# A nanobody on the helices of a MarR regulator

The surface this nanobody covers is mostly helical, mixing small and greasy side chains with charged and polar ones, and it takes in a few loop residues too. It belongs to a MarR family transcriptional regulator from Desulfovibrio.

Target sequence: MEWTQIPDLSEILLSLGKHPTQGPDMPEGTLPTAPGRIIEALVACAPKGLMVKELAQLLYLSPGCISQTVQGLVLEGLVVREPSEKDRRAVSIRMTDKGMERYRYHHDKINGILDHLLRDVSAEDRATFERVLAIALEEGKKLRAEQAQGAGK

Starting nanobody: QVQLQESGGGLVQPGGSLRLSCAASGRTSGILFVSWFRQAPGKEREFVATASSSNGKAFYADSVQGRFTVSRDNAKNTVYLQMNSLKPEDTAVYYCAILARVGAFGSERYWGQGTQVTVSS

Structures and outcomes here are a prediction model's informed guesses, and none has been measured. Numbering runs sequentially along each chain, without an antibody scheme.

At the start, the binder's first two binding loops, CDR1 and CDR2, join its framework in covering target Ala44, Cys45, Gln57 and Leu58. The third loop, CDR3, stretches from target Glu40 across to Ile110 and Leu114. Each design applies substitutions to the running best and is compared with it.

## CDR3 and neighbouring CDR1

The first design changes binder Leu99 to Glu and Val102 to Ser, both in CDR3. The predicted effect is strongly negative. Leu99 originally rests against target Glu40 and Ala44, while Val102 only grazes target Asn111; the variant cannot be placed with confidence. A new negative charge beside Glu40 is a plausible cause, though the two substitutions cannot be separated.

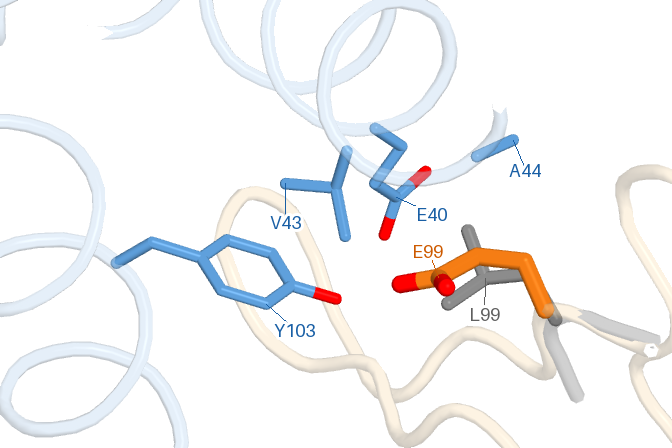
Binder Leu99 to Glu, laid onto the earlier pose, with the old side chain gray, the new one orange, and target Glu40, Val43, Ala44 and Tyr103 blue. In every panel, a dashed line is a polar contact in that particular model; the description keeps to bonds found in a majority of the models.

In CDR1, binder Ile31 to Thr has a negative predicted effect. Neither side chain keeps a steady hold on the target, but the pose shifts: binder Leu99 leaves target Ala44, and binder Arg109 loses its hydrogen bond to the backbone of target Ala46. The isoleucine may help indirectly, by supporting the loops.

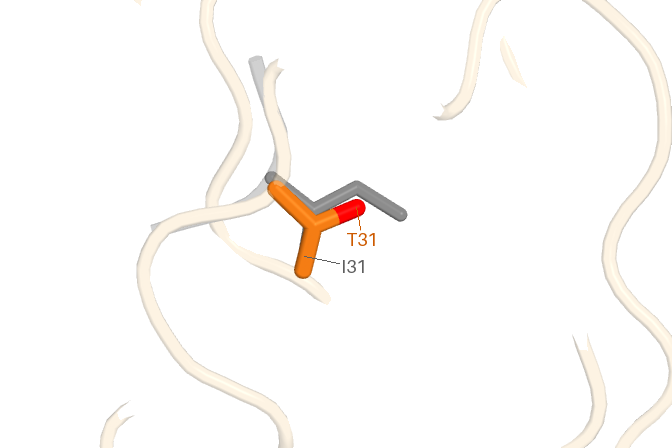
Binder Ile31 to Thr, with the old binder laid onto the new pose and no target residue near enough to draw.

Next comes binder Phe105 to Val in CDR3, and the predicted effect is neutral. The ring lies against target Ile110 and Leu114, whereas valine meets Ile6 and Ile110. In this setting a smaller hydrophobic group seems to serve about as well. The starting nanobody remains the running best.

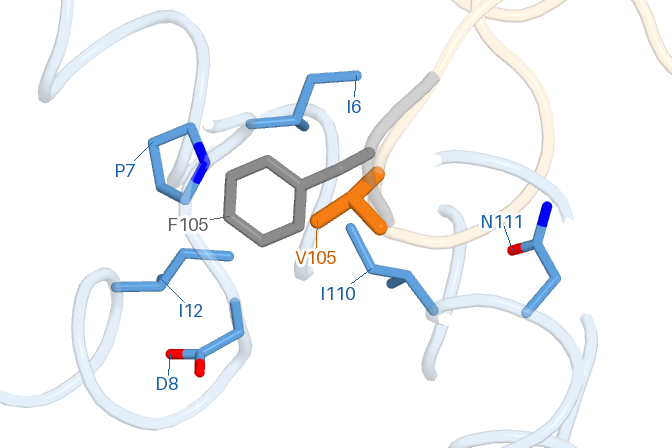
Binder Phe105 to Val near target Ile6, Ile12 and Ile110, with the old binder laid onto the new pose.

## CDR3 between target Glu40 and Asn111

Binder Gly106 to Ser and Glu108 to His arrive together, with a positive predicted effect. Where glycine only brushes target His107 and Asn111, serine leans on the first and hydrogen bonds to the second. Binder Glu108 has no steady partner, but histidine lies against target His107 and hydrogen bonds to it, while its backbone bonds to target Tyr103.

The pose also shifts, bringing binder Leu99 to target Val43, and binder Ala104 and Phe105 to target Glu130. Better pairing with the helix's polar groups probably helps, though neither substitution can claim the credit alone. Both enter the running best.

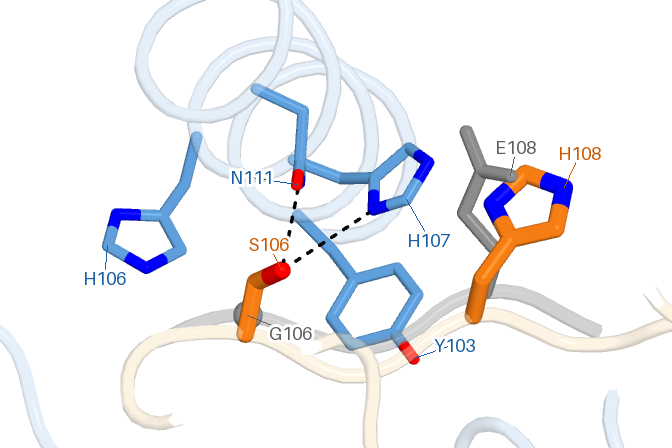
Binder Gly106 to Ser and Glu108 to His by target Tyr103, His106, His107 and Asn111, with the old binder laid onto the new pose.

For binder Arg101 to Ser, the predicted effect is negative. Arginine forms a salt bridge with target Glu40 and a hydrogen bond to the backbone of target Gln22. Serine, short and uncharged, holds neither, which likely explains the setback. Binder Phe105 gains target Ile110, but the loop lets go of target Glu130.

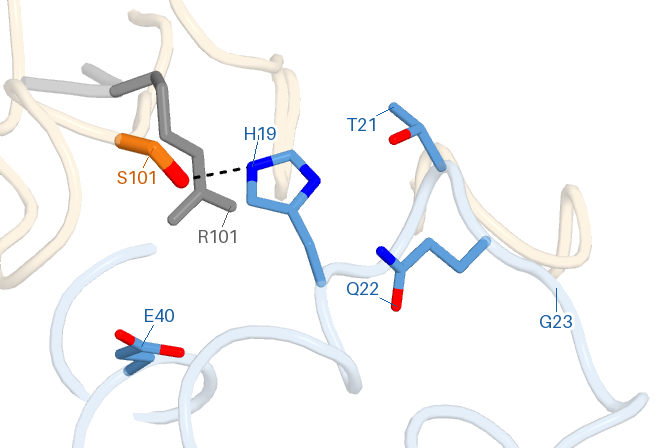
Binder Arg101 to Ser, with target His19, Gln22 and Glu40.

Changing binder Gly103 to Asn gives a positive predicted effect. Glycine merely skims target Glu130, while asparagine hydrogen bonds to target Asn111, a natural pairing because both amides can donate and accept. Binder Ala104 and Phe105 lose their contacts with Glu130, suggesting that those are dispensable. Asn103 joins Ser106 and His108 in the running best.

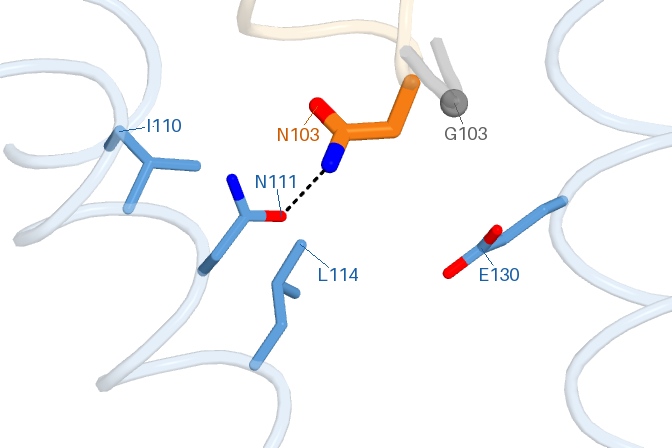
Binder Gly103 to Asn among target Ile110, Asn111, Leu114 and Glu130.

## Around target Ala44

The following design combines binder Val102 to Thr with Arg109 to Gln in CDR3. Its predicted effect is neutral, and it is not kept. Valine's faint touch on target Asn111 gives way to a threonine hydrogen bond with target His107. Glutamine loses arginine's bonds to the backbone of target Val43 and Ala46, while binder Arg27 gains a salt bridge with target Glu130. Gains and losses may cancel.

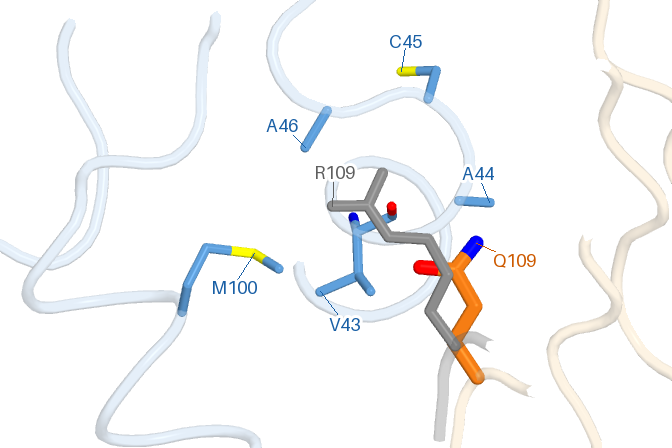
Binder Arg109 to Gln beside target Val43, Ala44, Cys45 and Ala46.

When binder Ser107 to Thr accompanies Arg109 to Asp in the same loop, the predicted effect is strongly negative. Threonine stays against target Glu40 and bonded to target Tyr103, and adds a backbone bond to target His107, but lacks serine's hydrogen bond to Glu40. Aspartate makes no steady contact. It is ill suited to the backbone oxygens that arginine bonds to, although either substitution could be responsible.

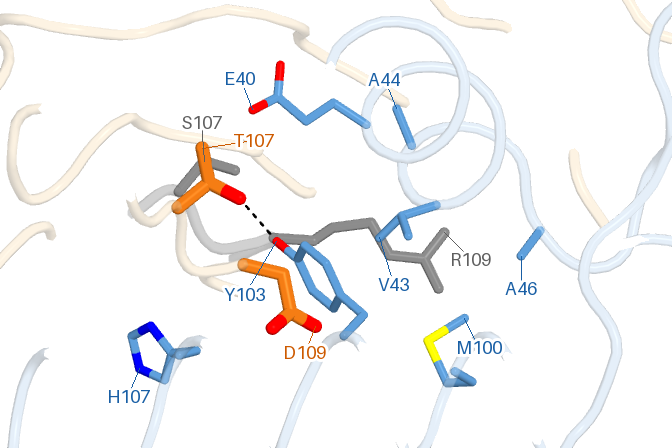
Binder Ser107 to Thr and Arg109 to Asp, with target Glu40, Val43, Ala46, Tyr103 and His107.

Binder Phe33 to Tyr, in CDR1, is predicted to make no real difference. Both rings cover target Glu40, Ala41, Ala44 and Leu58, so the added hydroxyl appears to be tolerated without finding a partner. Some contacts change elsewhere, and the running best keeps phenylalanine.

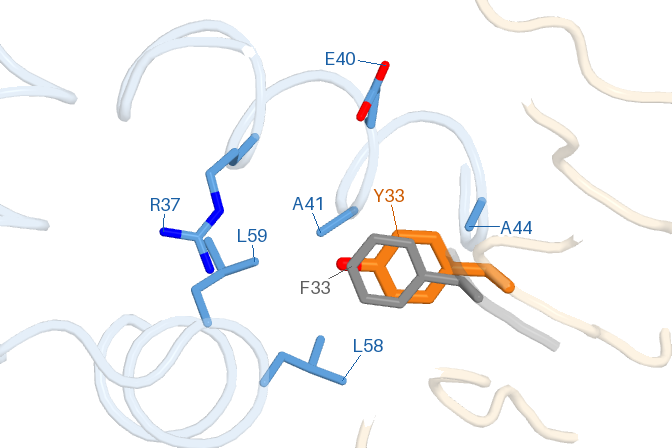
Binder Phe33 to Tyr by target Glu40, Ala41, Ala44 and Leu58.

Back in CDR3, binder Leu99 to Gly has a large negative predicted effect. Leucine nestles against target Glu40, Val43 and Ala44, and glycine has no side chain to fill that space. Binder Thr50 also slips off target Cys45, and binder Arg109 loses target Ala46, hinting that the leucine steadies the wider interface.

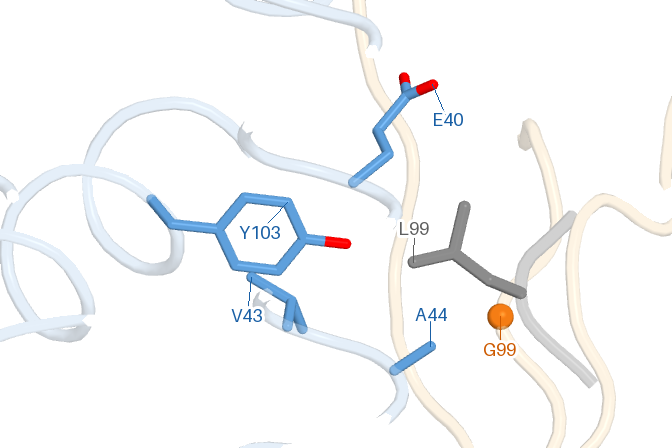
Binder Leu99 to Gly, with target Glu40, Val43, Ala44 and Tyr103.

## From the stem of CDR3 to its tip

With binder Arg101 to Tyr, the predicted effect is negative. The salt bridge to target Glu40 disappears, and the ring settles against target Leu137 instead. Serine and tyrosine differ greatly in size yet both fall short, which points to the positive charge as the useful feature.

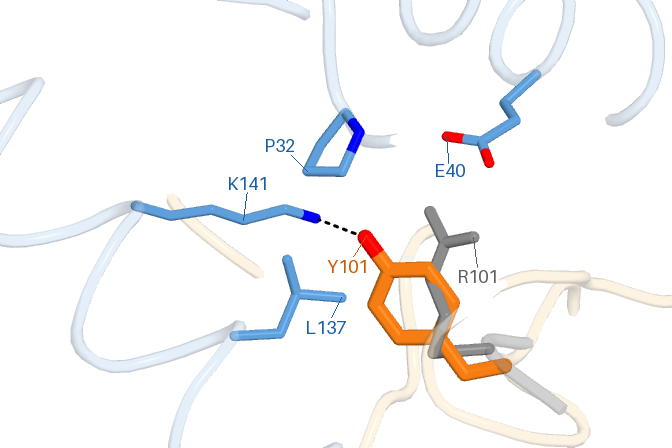
Binder Arg101 to Tyr near target Pro32, Glu40, Leu137 and Lys141.

At the tip, binder Phe105 to Ile comes out negative in the prediction. In the running best, the ring now touches target Leu16, Ile110 and Leu133, and the residue's backbone hydrogen bonds to target His106. Isoleucine keeps only Ile110 and makes a backbone bond to target Gly29. Valine's earlier neutral result comes from a different pose, so the ring may matter more in these new surroundings.

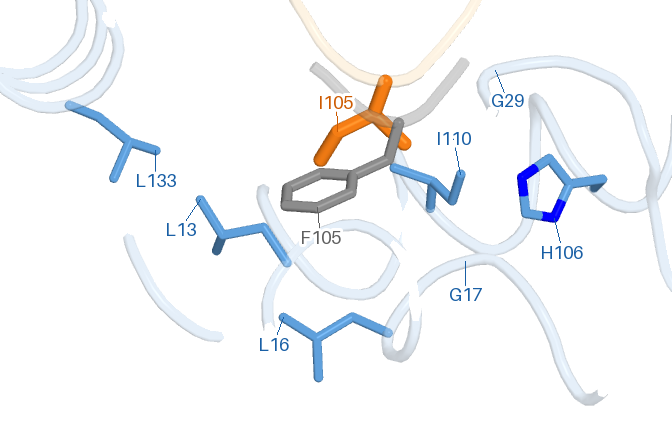
Binder Phe105 to Ile among target Leu16, Gly29, His106, Ile110 and Leu133.

Next door, the predicted effect of binder Ser106 to Ala is negative. Both residues sit against target His107, and serine's earlier bond to target Asn111 is already absent from the running best. The contacts do not explain this result.

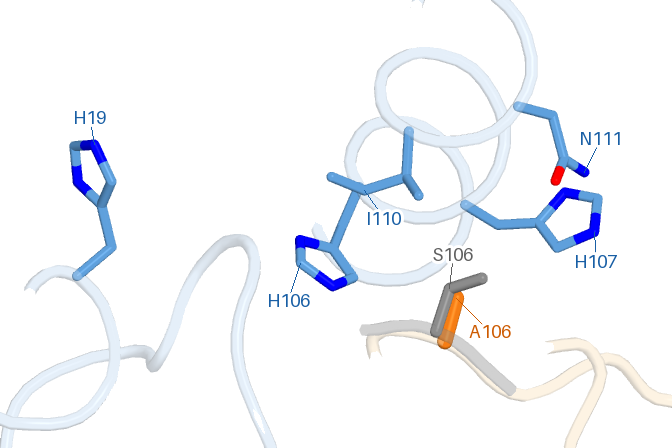
Binder Ser106 to Ala beside target His106, His107, Ile110 and Asn111.

In the stem, binder Leu99 to Trp produces a strongly negative predicted effect. Leucine's fit against target Glu40, Val43 and Ala44 gives way to a complex with no reliable placement. The double ring is probably too bulky for that space.

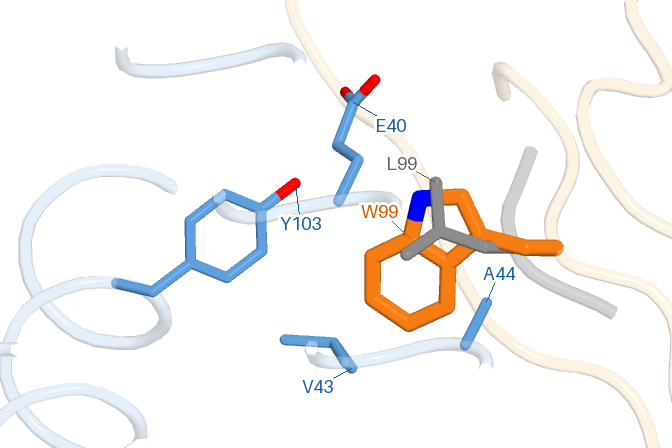
Binder Leu99 to Trp, with target Glu40, Val43, Ala44 and Tyr103.

Another design takes binder Phe105 to Arg, and the predicted effect is sharply negative. Arginine gives up the ring's contacts with target Leu16, Ile110 and Leu133 and scarcely reaches target Leu14 and Gly29. A charged group presumably gains too little in this greasy patch to pay for leaving water.

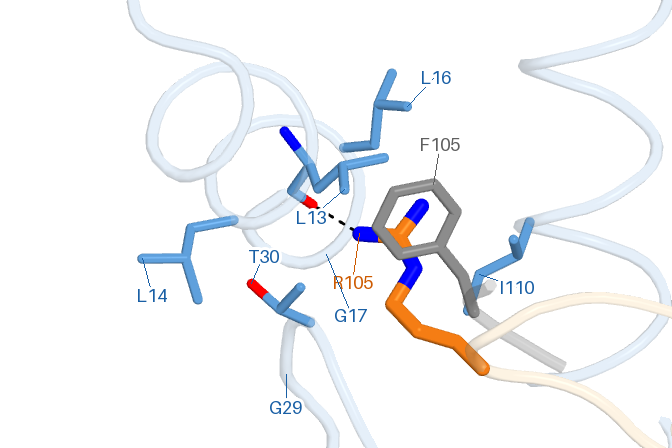
Binder Phe105 to Arg near target Leu14, Leu16, Gly29 and Ile110.

For binder Leu99 to His, the predicted effect is large and negative. Histidine still meets target Glu40 and Val43, and even adds hydrogen bonds to the Glu40 backbone and target Tyr103. However, it loses target Ala44, and binder His108 loses its backbone bond to Tyr103. New polar bonds apparently cannot replace leucine's nonpolar fit.

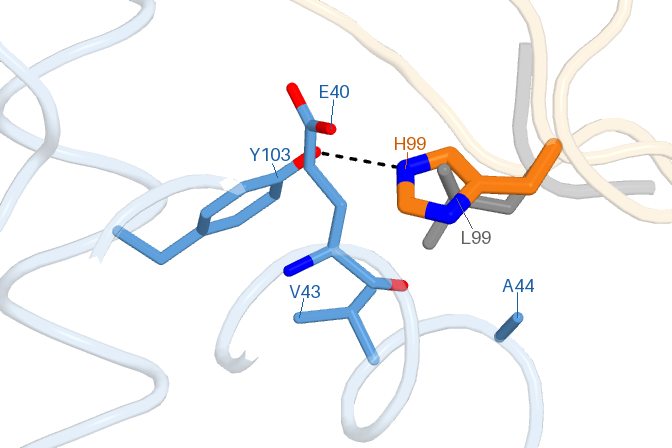
Binder Leu99 to His beside target Glu40, Val43, Ala44 and Tyr103.

Near the tip, binder Asn103 to Ser has a negative predicted effect. The hydrogen bond to target Asn111 is lost, leaving only glancing contact with it and with target Leu114 and Glu130, although binder His108 regains a bond to target His107. Like glycine, serine seems too short to do the amide's job.

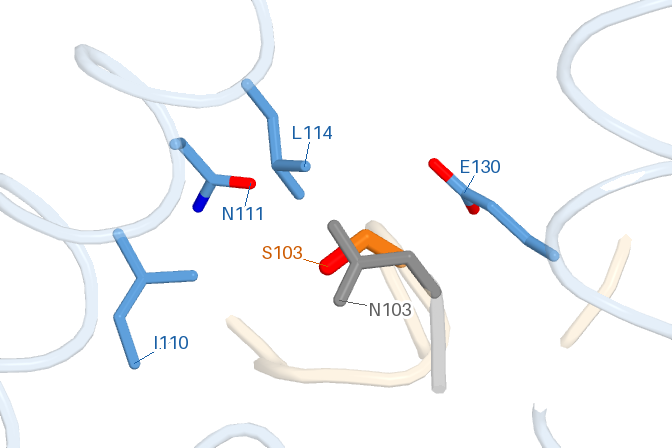
Binder Asn103 to Ser among target Ile110, Asn111, Leu114 and Glu130.

## The whole interface

The best design overall carries Gly103 to Asn, Gly106 to Ser and Glu108 to His, all in the binder's CDR3. Relative to the start, their combined predicted effect is strongly positive, and confidence in the modelled interface is moderate.

Final sequence: QVQLQESGGGLVQPGGSLRLSCAASGRTSGILFVSWFRQAPGKEREFVATASSSNGKAFYADSVQGRFTVSRDNAKNTVYLQMNSLKPEDTAVYYCAILARVNAFSSHRYWGQGTQVTVSS

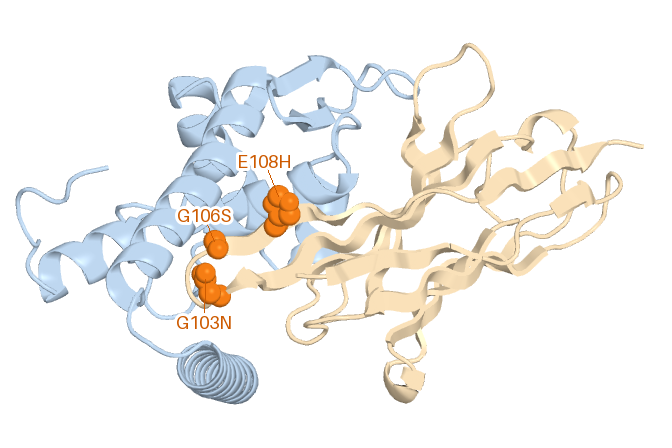
The final complex, with the target pale blue, the binder pale orange, and side chains that differ from the start as orange spheres.

The predictions favor a binder with hydrophobic anchors in CDR3. Binder position 99 suits leucine, a medium-sized nonpolar residue, against target Glu40, Val43 and Ala44. In the final pose, position 105 prefers phenylalanine among target Leu16, Ile110 and Leu133. In CDR1, either phenylalanine or tyrosine serves at position 33. The framework and CDR2 contacts around target Cys45 and Leu58 remain untested.

Around those anchors, the predictions favor well-matched polar groups on the binder: arginine at 101 for target Glu40, asparagine at 103 for target Asn111, and the Ser106 and His108 pair along target His107. Binder Ser107 and Arg109 add hydrogen bonds, though neither is tested alone.

The changes to avoid, by these predictions, are glycine, bulky or polar residues at binder position 99, a charge at 105, loss of the charge at 101, and threonine at 107 combined with aspartate at 109. Even binder Ile31, with no steady target contact, is favored over threonine.